# Side-chain substitutions in a minibinder against a YceI family protein

The target was a YceI family protein from Chitinophagaceae.

Target sequence: MKFIAALLLCISVNTYAQKYTPVDTASKVHFVIKNFGINTGGDFSGLKGDISFSADNPAACSFNVSVEASTIDTDNSMRDKSLAEEEYFDAAKFPLITIVSTKIEKTNKTAAGFYYFTGNLTIKGVTKSISFPFQVKEEKNGLLFTGSFEINRMDFGLGEQSIVLGNQVAVTLSVFAKKN

Starting binder sequence: NLFLVQQSFFKFIKEFKEEDILEEVNEFNEELAEELPDDMSEDEKEKVFAKLFKKYRKKILAIKAAQ

This is the structural model for those sequences.
């Protein structure tokens, strides 16, 4: 009775995603809000964090990225100082604005390169779930992630209710992440 | 500085009940949006804002005087 001693080669199959690091100077985190009916735009910087991305394995993707609240730049230094205070971002107490993914999906009804982000946005110590479509483009030595979403500033305690400052904030993301 | 003019109007309207001036504030915002193209600089926005603020300050004070 010949038992085939099959040497069981345990081949570990790596199902992880490629890791990337956001590059602050090649990225843009932009917002727009109405104030007295005027569109007011601004940017955040100090972008850092960890990205794992696989085009073919969305379940292995993850995003854990932040910007520094104190970097707010609305092209008006007096407004920027006011926005960093306790009533708005309270940047001294809450220095980071953070997004952490919980689910990444490839969209079935969208052209190639479109994904759906679900994750947790934390502003001023308040965490809310957000979801939005995003696109990924290959670039030299990295990936460019683009997407947009809206928030209600009242949900995060960013200022008080006002008849002149809009509640809806439109966010546009352009994040370049270099390959690790 | 656009921020300072905006704060001046904000402080002014806080002297009133929002219900009493909501229509005038909405009209201000609509008229301002009509006069501001997307490309306007902060300095240009300030000038338009200050002009409309002067107009609407008079309208809002007239409402109070009629009461």
């Amino acid at each position: 009775m010949k038992f085939i001693a099959a040497l069981l080669l345990c081949i570990s199959v790596n199902t992880y995603a490629q890791k990337y690091t956001p590059v602050d100077t090649a990225s843009k985190v932009h917002f727009v809000i109405k104030n007295f009916g005027i569109n007011t735009g601004g940017d955040f910087s100090g972008l850092k964090g960890d990205i794992s991305f696989s085009a073919d394995n969305p379940a292995a993707c993850s995003f854990n990225v932040s910007v520094e609240a104190s970097t707010i730049d609305t092209d008006n230094s007096m407004r920027d100082k006011s926005l960093a205070e306790e009533e708005y971002f309270d940047a001294a107490k809450f220095p980071l604005i953070t997004i952490v993914s919980t689910k990444i999906e490839k969209t079935n009804k969208t052209a190639a390169g479109f994904y759906y982000f679900t994750g947790n946005l934390t502003i001023k110590g308040v965490t809310k779930s957000i979801s939005f479509p995003f696109q990924v483009k290959e670039e030299k030595n990295g990936l460019l992630f683009t997407g947009s979403f809206e928030i209600n500033r009242m949900d995060f305690g960013l200022g008080e209710q006002s008849i002149v400052l809009g509640n809806q904030v439109a966010v546009t993301l352009s994040v370049f992440a270099k390959k690790n | 500085n656009l921020f300072l003019v905006q704060q001046s109007f904000f402080k002014f309207i806080k002297e009133f009940k929002e219900e009493d001036i909501l229509e005038e504030v909405n009209e201000f915002n609509e008229e301002l949006a009509e006069e501001l193209p997307d490309d306007m600089s902060e300095d240009e926005k300030e000038k338009v804002f200050a002009k409309l603020f002067k107009k609407y300050r008079k309208k809002i004070l007239a409402i109070k005087a009629a009461q």

Every structure here was a computer model, and every effect on binding was predicted from those models rather than measured.

1. The first mutant, F3T+V25W, was made with the starting binder as the parent sequence. In the binder's first helix, Phe3 lay against target Met78, Arg79 and Ser82, while Val25 in the second helix met target Ile163. The mutant was expected to be a far weaker binder and was dropped. It could not be placed reliably on the target. Threonine may have covered too little of the target helix, or tryptophan may have crowded the target loop.

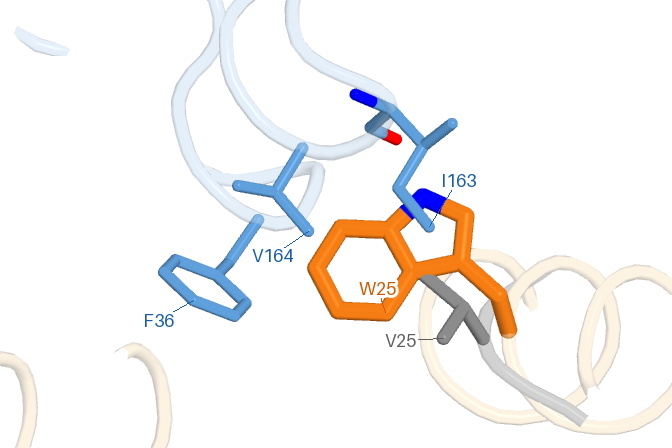
V25W overlaid on the parent's pose near target Phe36, Ile163 and Val164, with the old side chain gray, the new one orange and target residues blue. Each close-up shows one of several predicted models, with close polar atoms joined by dashes; the text follows the consensus of the predictions, so the two can differ.

2. F9Y+F49K changed residues in the binder's first and third helices that both touched target Phe36. A much weaker binder was predicted, so the parent sequence stayed. No dependable binding arrangement emerged. A hydroxyl group and a positive charge would each make the surroundings of that nonpolar target ring more polar, though their effects were not separated.

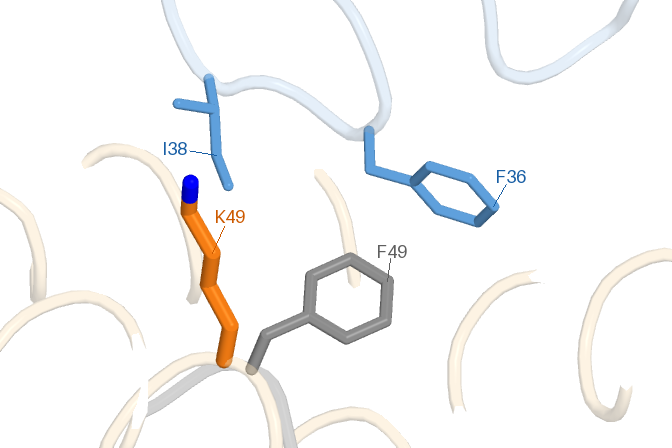
F49K overlaid on the parent's pose, with target Phe36 and Ile38.

3. L4W+V25S enlarged binder Leu4, which rested on target Met78, and shrank binder Val25, beside target Ile163. This pair was also expected to bind far more weakly and was discarded. With its position on the target uncertain, either excess bulk at position 4 or lost hydrophobic contact at position 25 could have been responsible.

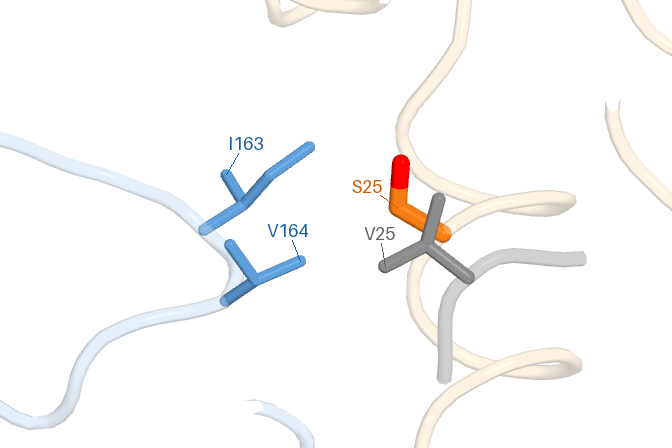
V25S beside target Ile163 and Val164.

4. N29H replaced an asparagine in the binder's second helix that sat against target Phe36 and Gly37. The prediction was a weaker binder, and asparagine was retained. His29 touched target Phe36 and Val164 but no longer Gly37, while binder Phe10 gained contact with target Phe36. The rigid ring may have fitted poorly between the target loops despite these new contacts.

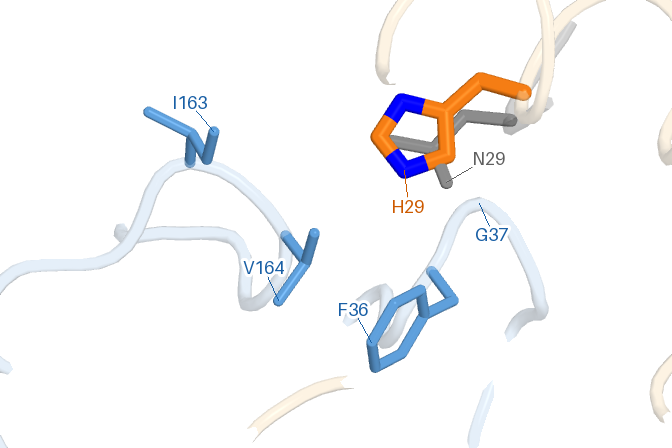
N29H among target Phe36, Gly37, Ile163 and Val164.

5. N29R put a long, charged side chain at the same site by target Phe36 and Gly37. Binding was expected to be about the same, and the parent sequence stood. Arg29 kept contact with target Phe36 and formed a hydrogen bond to the backbone of target Ile163. Its flexibility probably let it find a polar partner that offset the lost contact with target Gly37.

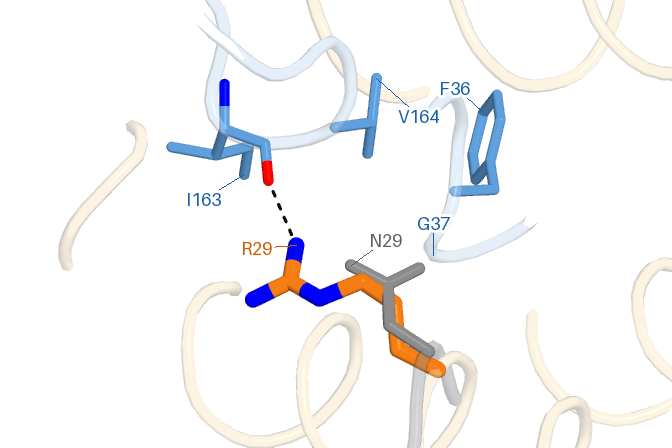
N29R with target Phe36, Gly37, Ile163 and Val164.

6. Q6M exchanged binder Gln6, a first-helix residue that hydrogen-bonded to target Asn35 and leaned on target Phe36. The mutant was expected to be a much weaker binder and was set aside. Modelling gave no trustworthy complex. Methionine has a similar reach to glutamine but lacks its amide, which suggested that the polar end mattered here.

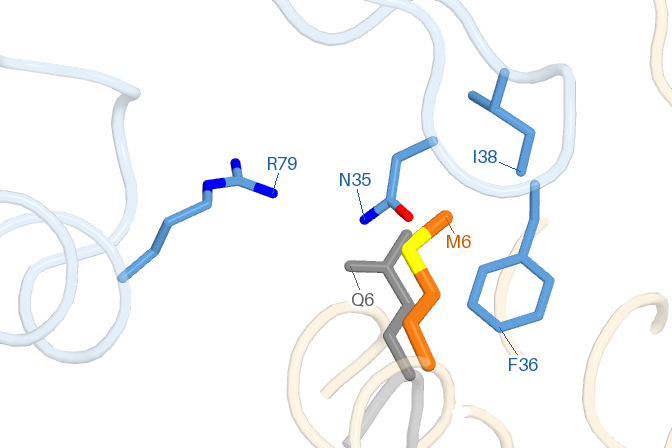
Q6M near target Asn35, Phe36, Ile38 and Arg79.

7. L2D+L4I altered the start of the binder's first helix, where Leu2 only grazed target Asn76 and Arg79 and Leu4 contacted target Met78. Weaker binding was predicted, and neither substitution was kept. The placement was too uncertain to show whether aspartate paired with target Arg79. Isoleucine, which branches closer to the backbone than leucine, may have suited the site less well, but it was not tested alone.

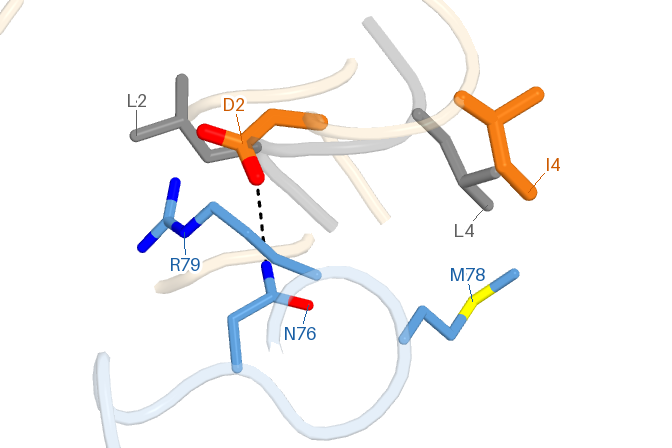
L2D+L4I with target Asn76, Met78 and Arg79.

8. In E18F+K45S, the replaced binder residues were Glu18, which lay against target Ile163 from the second helix, and Lys45, which brushed target Asn39 from the third. The result was expected to be a far weaker binder, leaving the parent sequence in place. No reliable contacts could be read. Both substitutions removed charged residues that favor helices, so the cost may have lain partly in the binder's own fold.

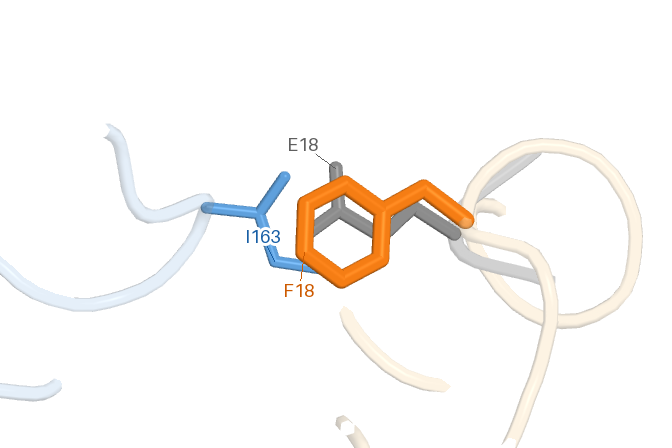
E18F beside target Ile163.

9. F10L+F12L trimmed two aromatic residues in the binder's first helix. Phe10 touched target Val164, whereas Phe12 had no consistent partner on the target. This mutant was expected to be a stronger binder and became the parent sequence. Leu10 now met target Phe36, and binder Glu42 gained a hydrogen bond to target Asn76. The smaller hydrophobic side chains may have let the helices settle better, although neither substitution could be credited alone.

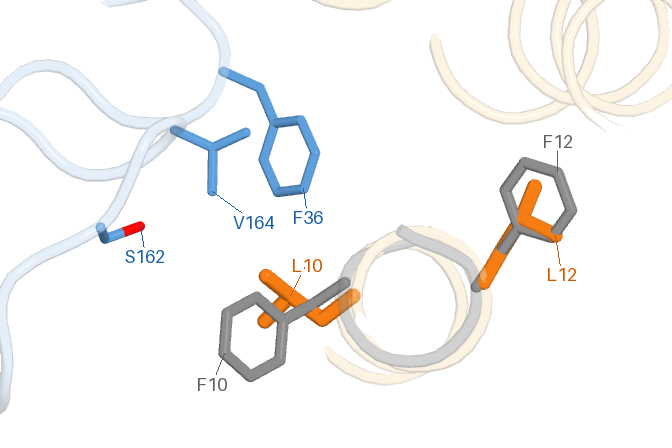
F10L+F12L with target Phe36, Ser162 and Val164.

10. L22F+F28L swapped residue types along the binder's second helix, where Leu22 contacted target Ile163 and Phe28 contacted target Phe36. Predicted binding was essentially unchanged, and the pair was not adopted. Phe22 lost steady contact with the target, but Leu28 stayed on target Phe36, joined by binder Leu32 and Phe53. The salt bridge from binder Glu42 to target Arg79 disappeared, so gains and losses may have cancelled.

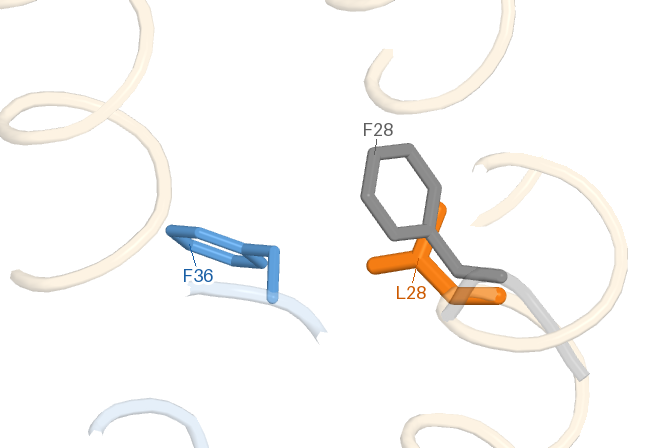
F28L beside target Phe36.

11. E35L replaced a glutamate at the end of the binder's second helix that made no lasting contact with the target. A stronger binder was predicted, and the substitution was carried forward. Leu35 made no such contact either, so the interface did not explain the gain. Removing a negative charge from a helix's C-terminal end, where it is generally unfavorable, might have steadied the binder.

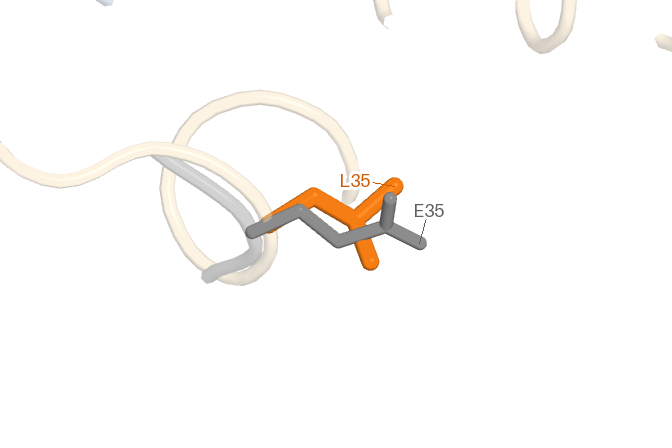
E35L, with no target residue near enough to be drawn.

12. N1I+F9M changed binder Asn1, which hydrogen-bonded to target Asn76 and touched target Met78, and binder Phe9, which adjoined target Phe36. The mutant was expected to bind much more weakly and was rejected. It had no well-defined position on the target. Isoleucine cannot form side-chain hydrogen bonds and methionine lacks an aromatic face, and either loss could have mattered.

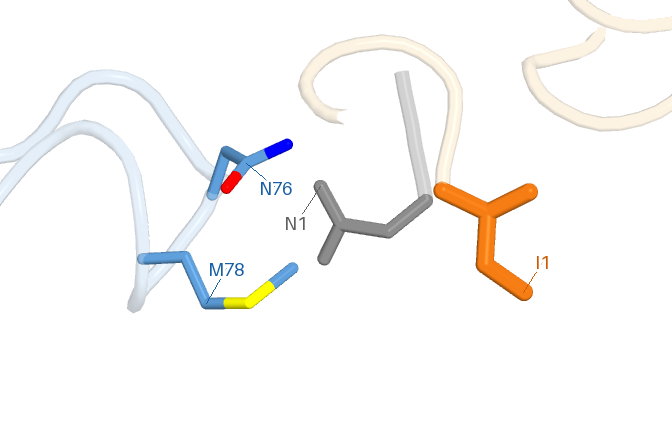
N1I near target Asn76 and Met78.

13. D38G removed a side chain that only skimmed target Asn39 from the loop between the binder's second and third helices. Expected to be a stronger binder, this mutant took over as the parent sequence. Gly38 had no persistent target contact to account for the improvement. Glycine allows backbone angles that are difficult for other residues, and it may have eased the turn.

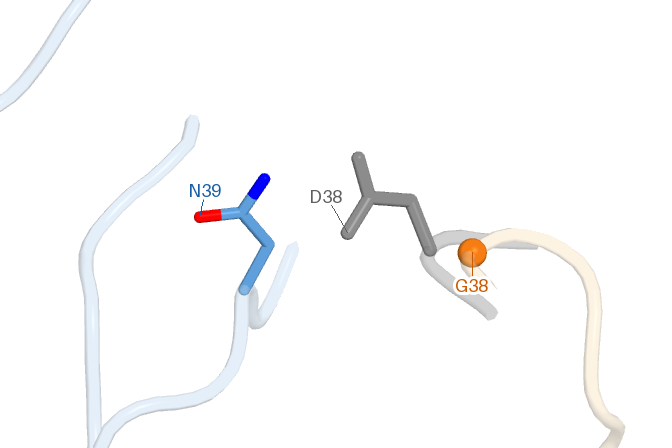
D38G near target Asn39.

14. L22R+L36R introduced arginine at binder Leu22, which rested on target Ile163, and at the binder's loop residue Leu36, which rested on target Ile38. The prediction was a far weaker binder, and both leucines stayed. Arg22 scarcely reached target Ile163, and Arg36 had no steady partner on the target. Binder Pro37 picked up target Ile38, but binder Leu10 left target Phe36 and binder Glu42 lost its hydrogen bond to target Asn76. Charged groups were probably poor replacements for leucine against these nonpolar isoleucines.

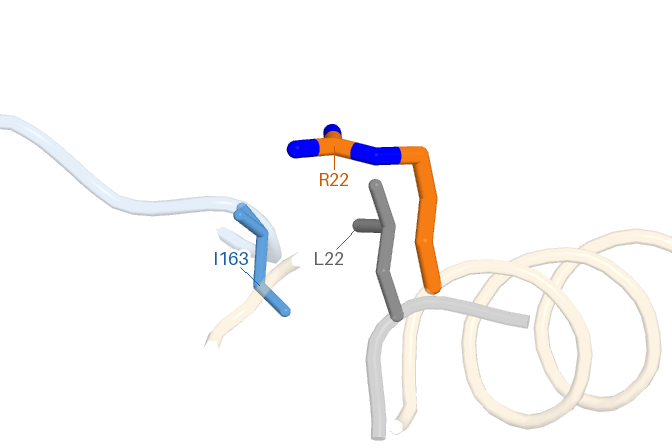
L22R beside target Ile163.

15. Q6S+N29Y replaced two binder amides that bordered target Phe36, with Asn29 also touching target Gly37. Much weaker binding was expected, and the parent sequence was unchanged. The modelled complex was unreliable. Serine may have been too short to stand in for glutamine, or tyrosine may have shared histidine's apparent difficulty in fitting a ring at position 29.

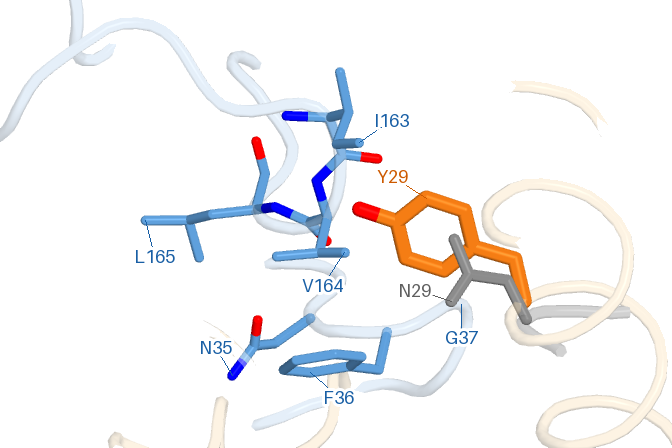
N29Y overlaid on the parent's pose, with target Asn35, Phe36, Gly37, Ile163, Val164 and Leu165.

16. V5L lengthened a residue in the binder's first helix that had no regular contact with the target. The mutant was expected to bind about as well as the parent sequence and was not retained. Leu5 likewise stayed off the interface, which probably explained the tolerance. A new contact between binder Lys45 and target Ile38 brought no evident benefit.

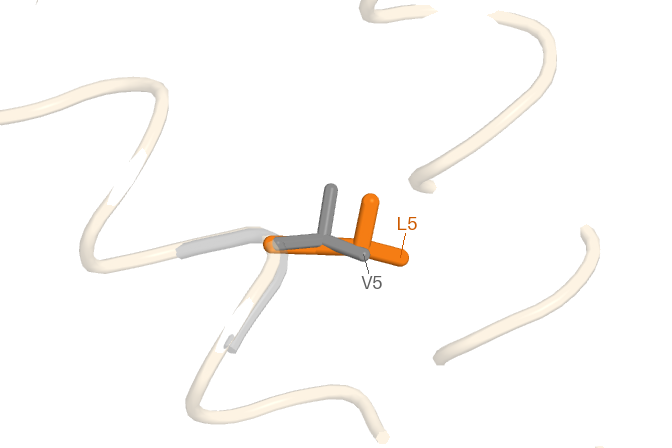
V5L, with no target residue close enough to show.

17. V25L added one carbon to binder Val25, the second-helix residue nestled against target Ile163. It was expected to be a far weaker binder, so valine remained. Leu25 still touched target Ile163, but binder Leu22 no longer did, and binder Leu10 and Asn29 both lost target Phe36. Binder Ile13 reached target Phe36 instead, while binder Lys45 and Phe49 met target Ile38. The longer side chain apparently shifted the wider interface. Together with the tryptophan and serine mutants, this suggested a need for valine's compact, nonpolar shape.

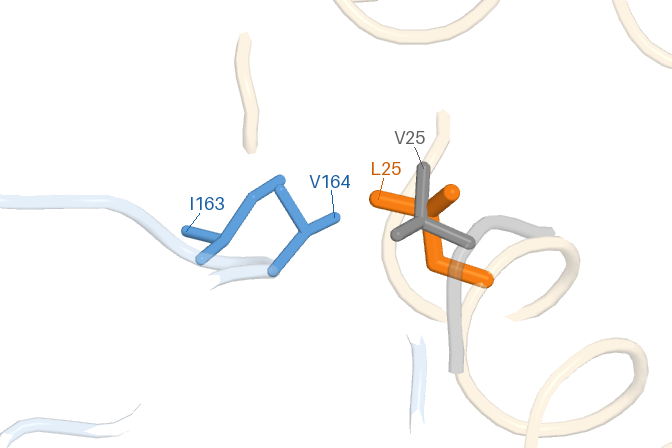
V25L beside target Ile163 and Val164.

The best design overall was mutant 13, which carried F10L+F12L+E35L+D38G. Its interface was modelled with confidence, and it was expected to be a far stronger binder than the starting sequence.

Final binder sequence: NLFLVQQSFLKLIKEFKEEDILEEVNEFNEELAELLPGDMSEDEKEKVFAKLFKKYRKKILAIKAAQ

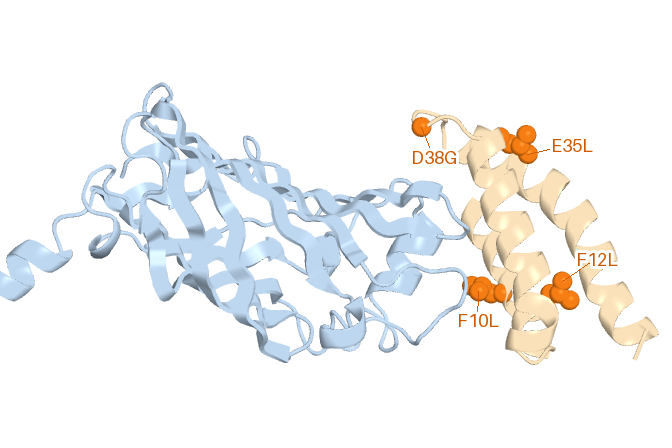
The whole final complex, with the target pale blue, the binder pale orange and the side chains that differ from the start as orange spheres.

The predictions favored a close, largely hydrophobic fit around target Phe36, supplied by binder Phe9, Leu10, Phe28 and Phe49 and edged by the amides of Gln6 and Asn29. Target Ile163 was held by binder Ile13, Glu18, Leu22 and Val25, and target Ile38 by binder Leu32 and Leu36. Binder Phe3 and Leu4 covered the target helix around Met78. Polar links completed the interface: binder Asn1 and Glu42 hydrogen-bonded to target Asn76, the same glutamate formed a salt bridge with target Arg79, and binder Lys45 hydrogen-bonded to the backbone of target Asn39.

The clearest predicted preferences in the binder came from single substitutions: glutamine over methionine at position 6, valine over leucine at 25, and asparagine or arginine over histidine at 29. Outside the main contacts, leucine at 35 and glycine at 38 each helped. Leucines at 10 and 12 were favored as a pair, and leucine at 28 was tolerated alongside phenylalanine at 22. Less certainly, since the substitutions came in pairs, the predictions argued against replacing the phenylalanines at 3 and 9 or putting charge at 22, 36 and 49. Overall, they favored keeping snug nonpolar side chains against the target's hydrophobic residues, preserving the polar partners around them, and avoiding extra bulk at binder position 25.